# Designing a minibinder for a Bradyrhizobium DUF2591 protein

The target is a DUF2591 domain-containing protein from Bradyrhizobium.

Target sequence: MVDAMNNETLFNCYTHNAEPEWSGFTALEIGGCIDEGDITHGGVPDNLAQFWTVYGRCTWGGVEAISDCDTRVLAVAVAAELGRRSNLPVRNE

Starting binder: MEERVREGLKKLEELVEKGDKDGAREAMEEMLEIILEMAEKDEQEAIDYLRRVMRAVGPVPEIREVAKEVLLENLKGHKRLKWQAENYFNN

Here is the predicted structure of the unmutated complex.
Amino acid sequence: MVDAMNNETLFNCYTHNAEPEWSGFTALEIGGCIDEGDITHGGVPDNLAQFWTVYGRCTWGGVEAISDCDTRVLAVAVAAELGRRSNLPVRNE
Amino acid sequence: MEERVREGLKKLEELVEKGDKDGAREAMEEMLEIILEMAEKDEQEAIDYLRRVMRAVGPVPEIREVAKEVLLENLKGHKRLKWQAENYFNN
């Protein structure tokens, strides 16, 4: 039986792990990230990444982080679930 | 603290609608003071309000560019807040 992922896993970049308003996004994306102490770098190759963020692509700008995931496998699962809820396309990198 | 932020957001939204770059810059600088004060107590709440500021300036490209300058300069030393702005403005 597949357990539903909890709100912390799905929305940990939002206060109270709250589901966002999806109408502000055009797509979901996954990006690898590195935390180098003072700076976090996004958009890194998977072999260099320390964690993976599921992003919403914003209508007017770049991206907004929705969930930080410890593994790429988890990020893919999170993005798929969010795509199911929102009807947004998921674009993998 | 919420009332100050709501008032600031309303002012900013009106200035963006008018296309008033100088007014929007000033309003954003005022909002940043509030957001940074808030971050000392609750960083996630501060991030939520920063996102609202960034979304408010999104529709007008020239104001979005002013916002990029203001936010990235003033968020130096505030790692998580700056990362949110970089995500929004640097794609």
């Amino acid at each position: 039986m597949v357990d539903a992922m909890n709100n912390e896993t799905l929305f940990n970049c939002y206060t109270h792990n709250a589901e966002p308003e999806w109408s502000g996004f055009t797509a979901l994306e996954i990006g690898g990230c590195i935390d180098e102490g003072d700076i976090t770098h996004g958009g890194v190759p998977d072999n260099l990444a320390q964690f993976w963020t599921v992003y919403g692509r914003c209508t007017w700008g770049g991206v907004e982080a929705i969930s930080d995931c410890d593994t790429r496998v988890l990020a893919v699962a999170v993005a798929a679930e969010l795509g199911r809820r929102s009807n947004l396309p998921v674009r993998n990198e | 603290m919420e009332e100050r932020v709501r008032e600031g957001l309303k002012k900013l939204e009106e200035l963006v609608e008018k296309g008033d770059k100088d007014g929007a810059r000033e309003a954003m600088e005022e909002m940043l003071e509030i957001i940074l004060e808030m971050a000392e107590k609750d960083e996630q709440e501060a991030i939520d309000y920063l996102r609202r500021v960034m979304r408010a300036v999104g529709p007008v490209p020239e104001i979005r560019e002013v916002a990029k300058e203001v936010l990235l300069e003033n968020l130096k030393g505030h790692k998580r807040l700056k990362w949110q702005a970089e995500n929004y403005f640097n794609n």

All structures and binding effects here are computed predictions, not experimental measurements.

## The binder's tail and the surface around target Trp60

Round 1. The binder's last residue, Asn91, only grazes target Arg57 and Gly62. What does Asn91Met do?

Prediction: a gain, making this the template, the design that subsequent edits build on. Met91 lies against target Gly42, Tyr55 and Val63, with a backbone hydrogen bond to Arg57. Covering this largely nonpolar patch probably outweighs a lost salt bridge between binder Arg51 and target Glu64.

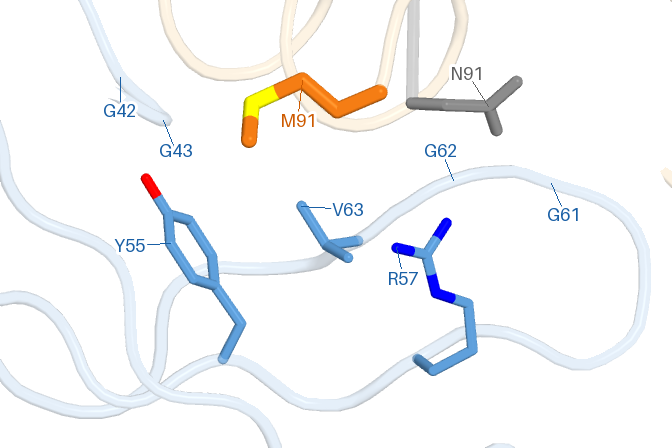
Asn91Met, with the old side chain gray, the new one orange, and target residues including Gly42, Tyr55, Arg57 and Val63 blue. Only one of the repeated predictions is pictured each time, with dashes for its possible hydrogen bonds; some don't hold up in repeat predictions, and the text doesn't count them.

Round 2. Pro59, in a binder loop, rests on target Trp60. How does Pro59Phe fare?

Prediction: a loss. Phe59 still meets Trp60, but binder Arg64 and Tyr88 lose hydrogen bonds to the target's backbone. Proline's rigidity may help position these contacts.

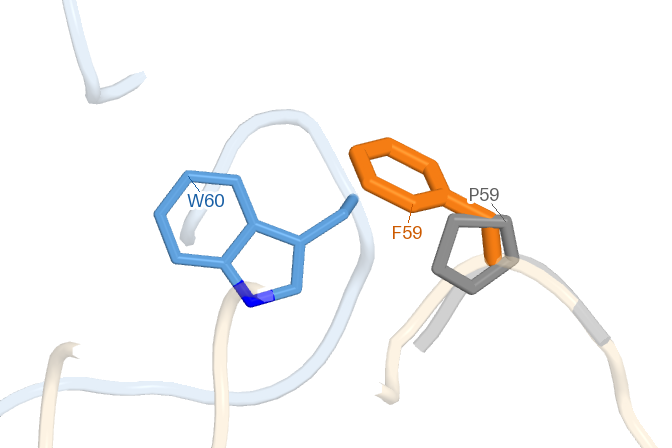
Pro59Phe beside target Trp60, with the old binder laid onto the new pose.

Round 3. Tyr88, in binder helix 5, contacts target Cys58 and Gly61 and makes backbone hydrogen bonds with Gly62 and Val63. What follows from Tyr88Gln?

Prediction: a large loss, with no reliable binding pose. A flexible amide probably cannot replace the ring's broad packing surface.

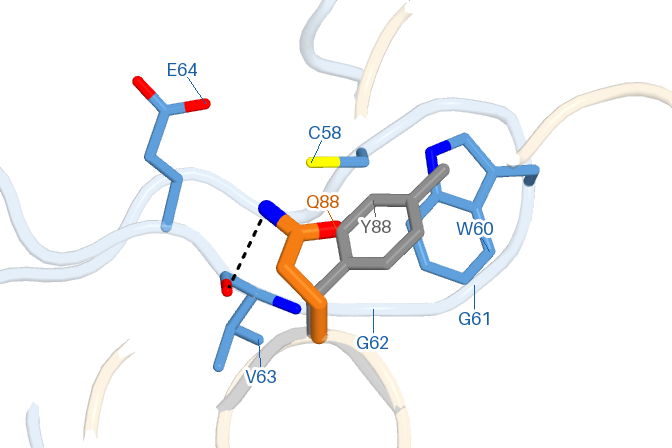
Tyr88Gln near target Cys58 and Trp60 through Glu64.

## Helices 4 and 5 along the target's strands and loops

Round 4. Lys79, in binder helix 5, forms a salt bridge with target Asp35, hydrogen-bonds to Gly37's backbone and touches Asp38 and Ile39. What happens with Lys79Glu?

Prediction: binding weakens. Glu79 still touches Asp38 and Ile39 but loses both polar links. This acidic patch likely repels another negative charge.

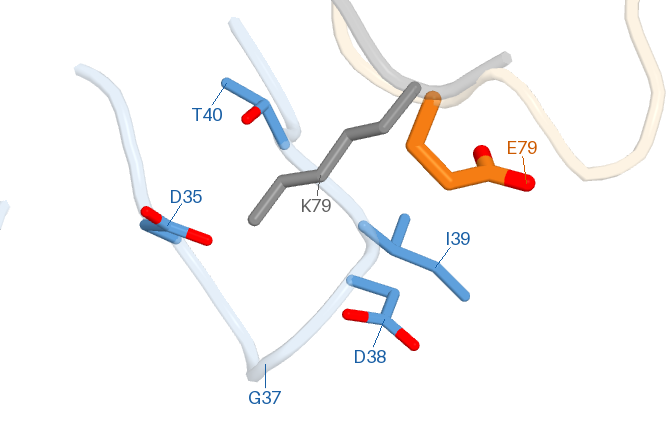
Lys79Glu near target Asp35, Gly37, Asp38 and Ile39.

Round 5. Binder Tyr88 still sits against target Cys58 and Gly61. How does Tyr88Glu compare?

Prediction: very harmful, leaving no dependable pose. Besides removing the ring, the edit may bring a negative charge too near target Glu64.

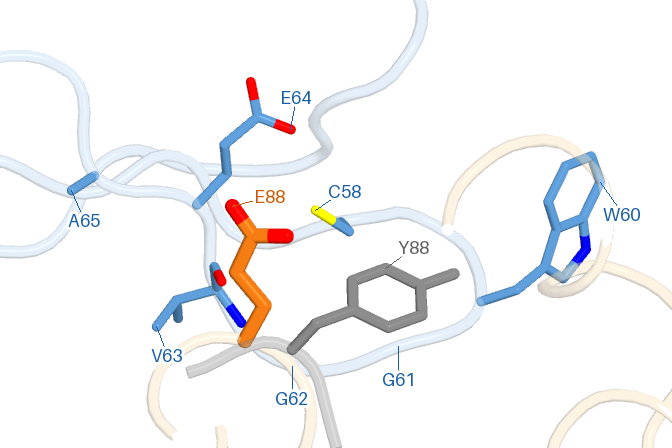
Tyr88Glu laid onto the earlier design's pose, near target Cys58, Trp60 and Glu64.

Round 6. Arg64, in binder helix 4, hydrogen-bonds to the backbone of target Trp60. What is the effect of Arg64Ser?

Prediction: a loss. Ser64 makes no lasting contact with the target, presumably because it is too short to reach.

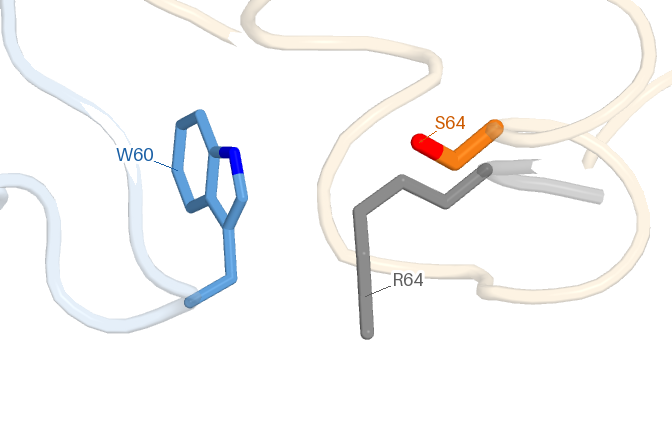
Arg64Ser beside target Trp60.

Round 7. Tyr88Phe removes just the hydroxyl from the binder ring lying against target Cys58 and Gly61. What results?

Prediction: binding weakens sharply. Phe88 shifts onto target Trp60 and Glu64, and the backbone hydrogen bonds to Gly62 and Val63 disappear. A ring alone seems insufficient; the hydroxyl may help seat it.

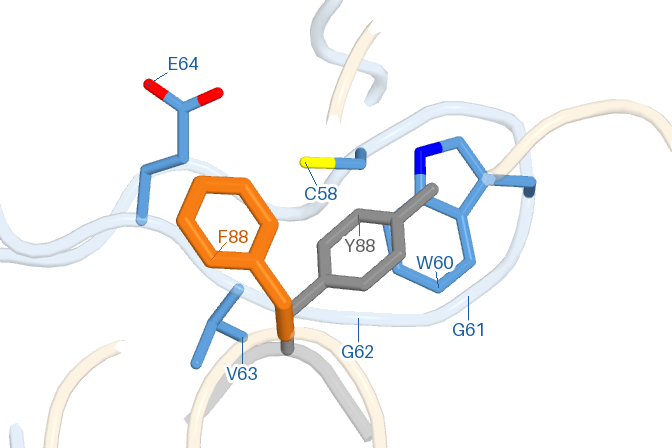
Tyr88Phe near target Cys58, Trp60, Gly61 and Glu64.

Round 8. Arg64Gln puts an amide where the binder's arginine bonds to target Trp60's backbone. Where does that lead?

Prediction: a large loss, without a trustworthy pose. Arginine's reach or charge may matter, though the contacts do not explain why glutamine fares worse than serine.

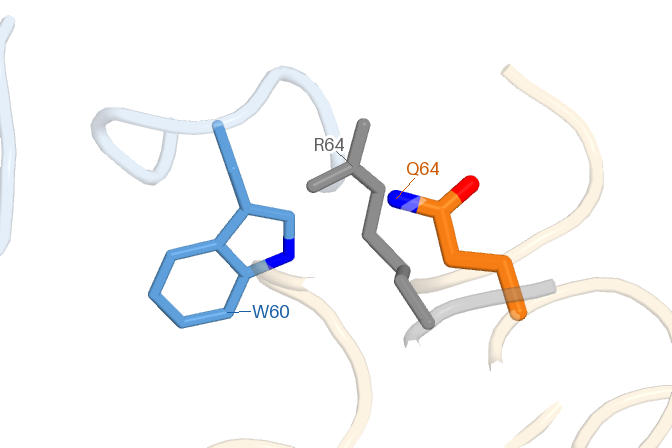
Arg64Gln beside target Trp60.

## Helix 3, the Pro59 loop and the strand at target Val63

Round 9. Gln44, in binder helix 3, hydrogen-bonds to target Cys13's backbone and touches Tyr14 and Thr15. Asn87, in helix 5, rests on target Val63, and their backbones hydrogen-bond. What does Gln44Pro/Asn87His do?

Prediction: the pair is very harmful, and no convincing pose emerges. Proline could distort the helix and histidine could crowd Val63, but their effects cannot be separated.

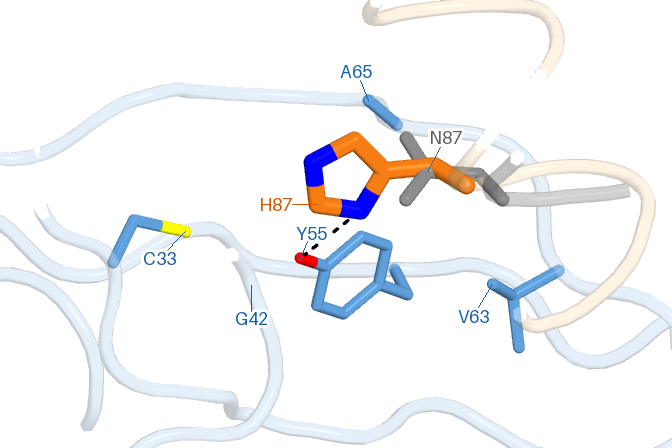
Asn87His near target Tyr55, Val63 and Ala65.

Round 10. Arg51, in binder helix 3, hydrogen-bonds to the backbones of target Cys13 and Ala65 and lies against Tyr14 and Glu64. What about Arg51Tyr?

Prediction: a large loss, with the pose left uncertain. Tyrosine probably cannot copy arginine's branching hydrogen bonds, and it offers no positive charge near Glu64.

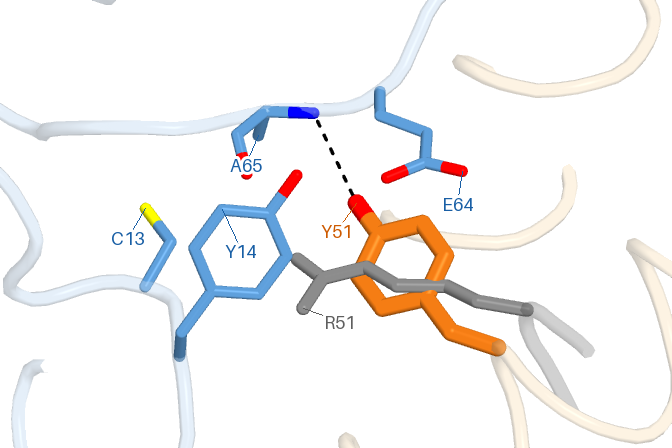
Arg51Tyr among target Cys13, Tyr14, Glu64 and Ala65.

Round 11. Pro59Ala shrinks the binder residue resting on target Trp60. Does binding change?

Prediction: it weakens. Ala59 scarcely reaches Trp60, and binder Arg64 and Tyr88 lose the same hydrogen bonds as with phenylalanine. Since larger and smaller replacements both suffer, proline's shape likely matters.

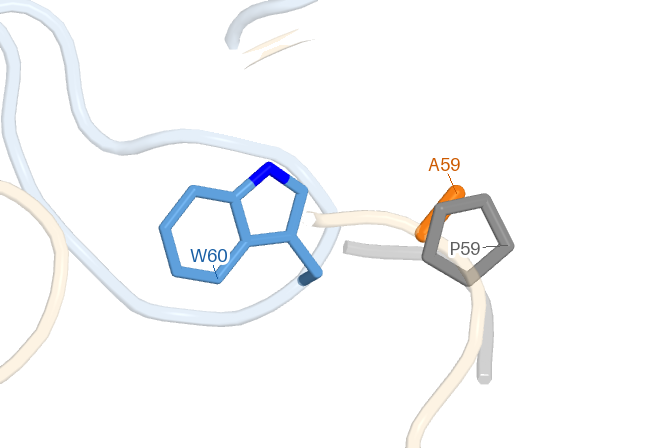
Pro59Ala beside target Trp60.

Round 12. Binder Asn87 sits against target Val63, backbone bonded to backbone. What comes of Asn87Ser?

Prediction: a large gain, and this becomes the template. Ser87 keeps both contacts. Binder Met54 and Arg64 now pack against target Trp60, and binder Arg80 pairs with target Asp68, although binder Asp48, Arg51 and Arg64 give up hydrogen bonds. The smaller side chain may let helix 5 settle more snugly.

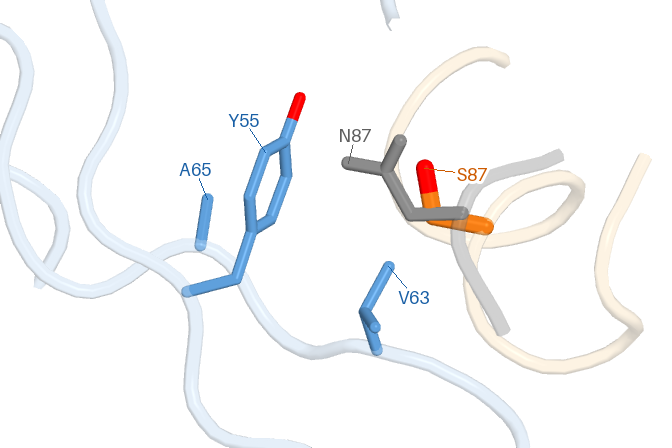
Asn87Ser near target Tyr55, Val63 and Ala65.

## The face of helix 5 and the area around target Thr15

Round 13. Trp83, in binder helix 5, covers target Cys33, Thr40, Thr53 and Tyr55, while binder Met91 no longer has a steady partner. How does Trp83Arg/Met91Asn fare?

Prediction: harmless, with about no change, so the template stays. Arg83 touches target Thr40, hydrogen-bonds to Thr53 and takes over the Asp68 salt bridge from binder Arg80. Asn91 just brushes target Arg57 and Gly61. Polar contacts may offset lost packing, or the two edits may cancel.

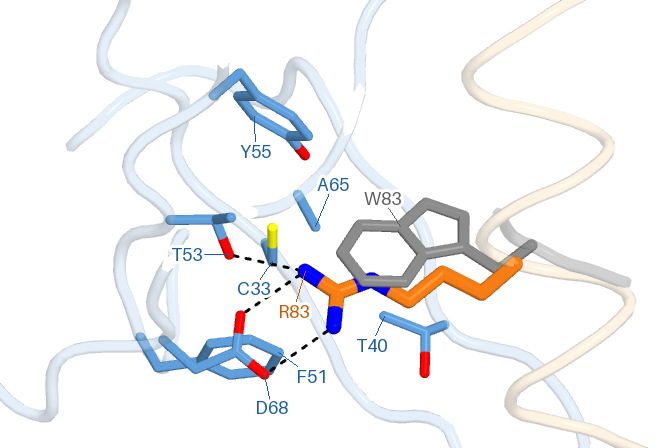
Trp83Arg near target Thr40, Thr53, Tyr55 and Asp68.

Round 14. Binder Ser87 lies against target Val63 and bonds to its backbone. What does Ser87Phe bring?

Prediction: binding weakens greatly, and no reliable pose remains. A bulky ring probably cannot fit where the backbones approach so closely.

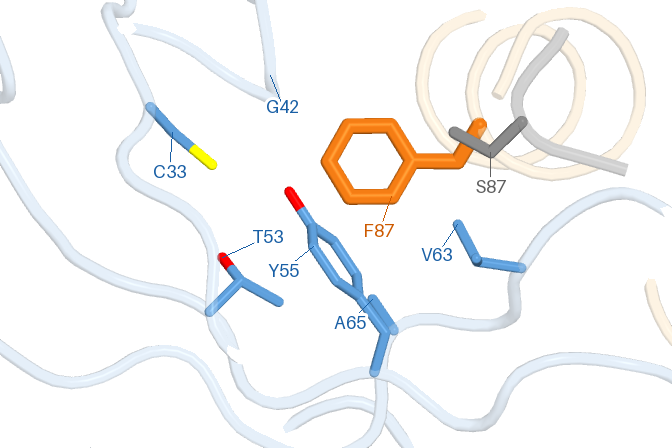
Ser87Phe near target Cys33, Tyr55, Val63 and Ala65.

Round 15. Binder Tyr88 now contacts target Cys58, Trp60 and Glu64, hydrogen-bonding to Glu64 and, through a backbone bond, to Trp60. What happens with Tyr88Ala?

Prediction: a large loss. Ala88 touches only Trp60, and binder Met54 and Trp83 also lose packing. Tyrosine's combination of ring and hydroxyl appears to support the surrounding interface.

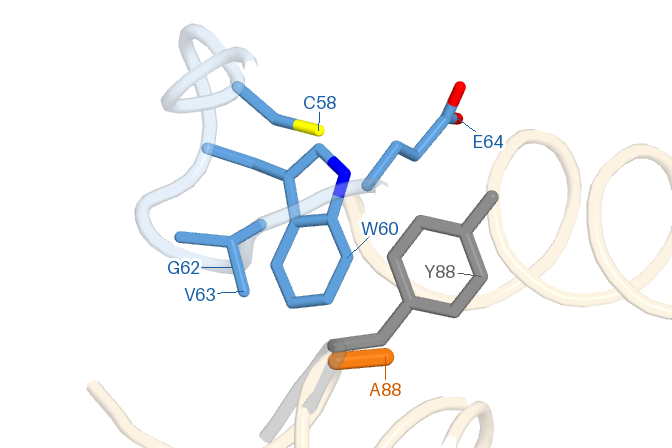
Tyr88Ala near target Cys58, Trp60 and Glu64.

Round 16. Glu45, in binder helix 3, only skims target Thr15. What is the effect of Glu45Ile?

Prediction: very harmful, with no dependable pose. So faint an original contact does not explain this.

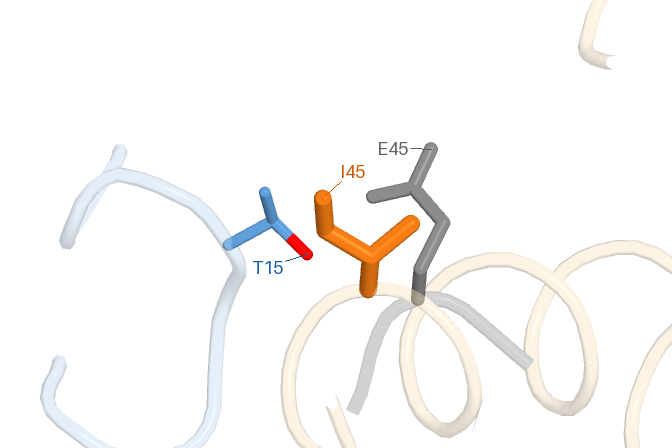
Glu45Ile beside target Thr15.

Round 17. Binder Glu45 skims target Thr15, and binder Trp83 covers target Cys33, Thr40, Thr53 and Tyr55. What does Glu45Ile/Trp83Arg do?

Prediction: a gain, and both edits enter the template. Ile45 hardly touches Thr15, while Arg83 again contacts Thr40, hydrogen-bonds to Thr53 and pairs with Asp68. Binder Gln44 and Asp48 gain hydrogen bonds to target Thr15, and binder Tyr88 gains one to target Val63. Comparison with round 16 suggests that Arg83 helps when Ile45 is present, perhaps by anchoring helix 5, but Trp83Arg is never tested alone.

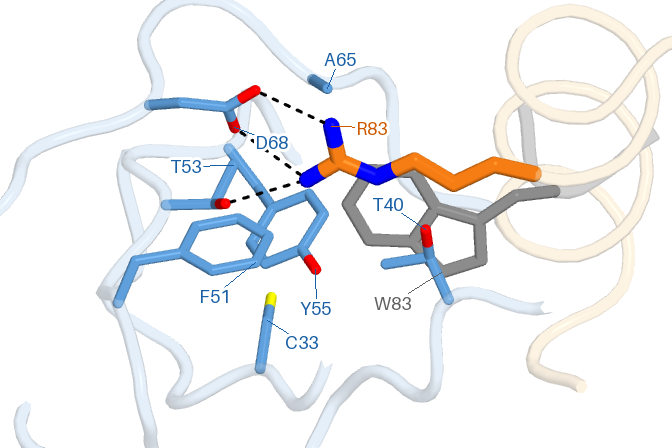
Trp83Arg near target Cys33, Thr40, Thr53 and Asp68.

## What the target wants

The best design carries Glu45Ile/Trp83Arg/Asn87Ser/Asn91Met. It has a confidently modelled interface and a large predicted gain over the start.

Final binder: MEERVREGLKKLEELVEKGDKDGAREAMEEMLEIILEMAEKDEQIAIDYLRRVMRAVGPVPEIREVAKEVLLENLKGHKRLKRQAESYFNM

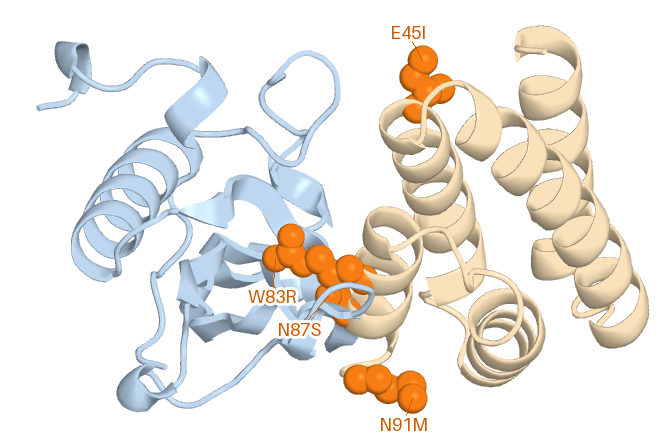
The final complex, with the target pale blue, the binder pale orange and side chains that differ from the start as orange spheres.

The predictions favor a binder whose helix 5 lies close along the target strand at Val63, with a small serine at position 87 and tyrosine at 88. Binder Gln84 adds hydrogen bonds to that strand's backbone. Around target Trp60, they favor the binder's rigid Pro59 and long Arg64, joined by Met54.

They also favor positive side chains facing the target's acids: binder Arg51 at Glu64, Lys79 at Asp35 and, at least alongside Ile45, Arg83 at Asp68. Polar binder residues Gln44 and Asp48 hold the target loop from Cys13 to Thr15. Met91 is predicted to help early but later loses its contacts, and Ile45 has no clear role.

The predictions argue against bulk at binder position 87, negative charge at 79, Ile45 on its own, and every tested replacement of Arg51, Pro59, Arg64 or Tyr88, even phenylalanine for tyrosine.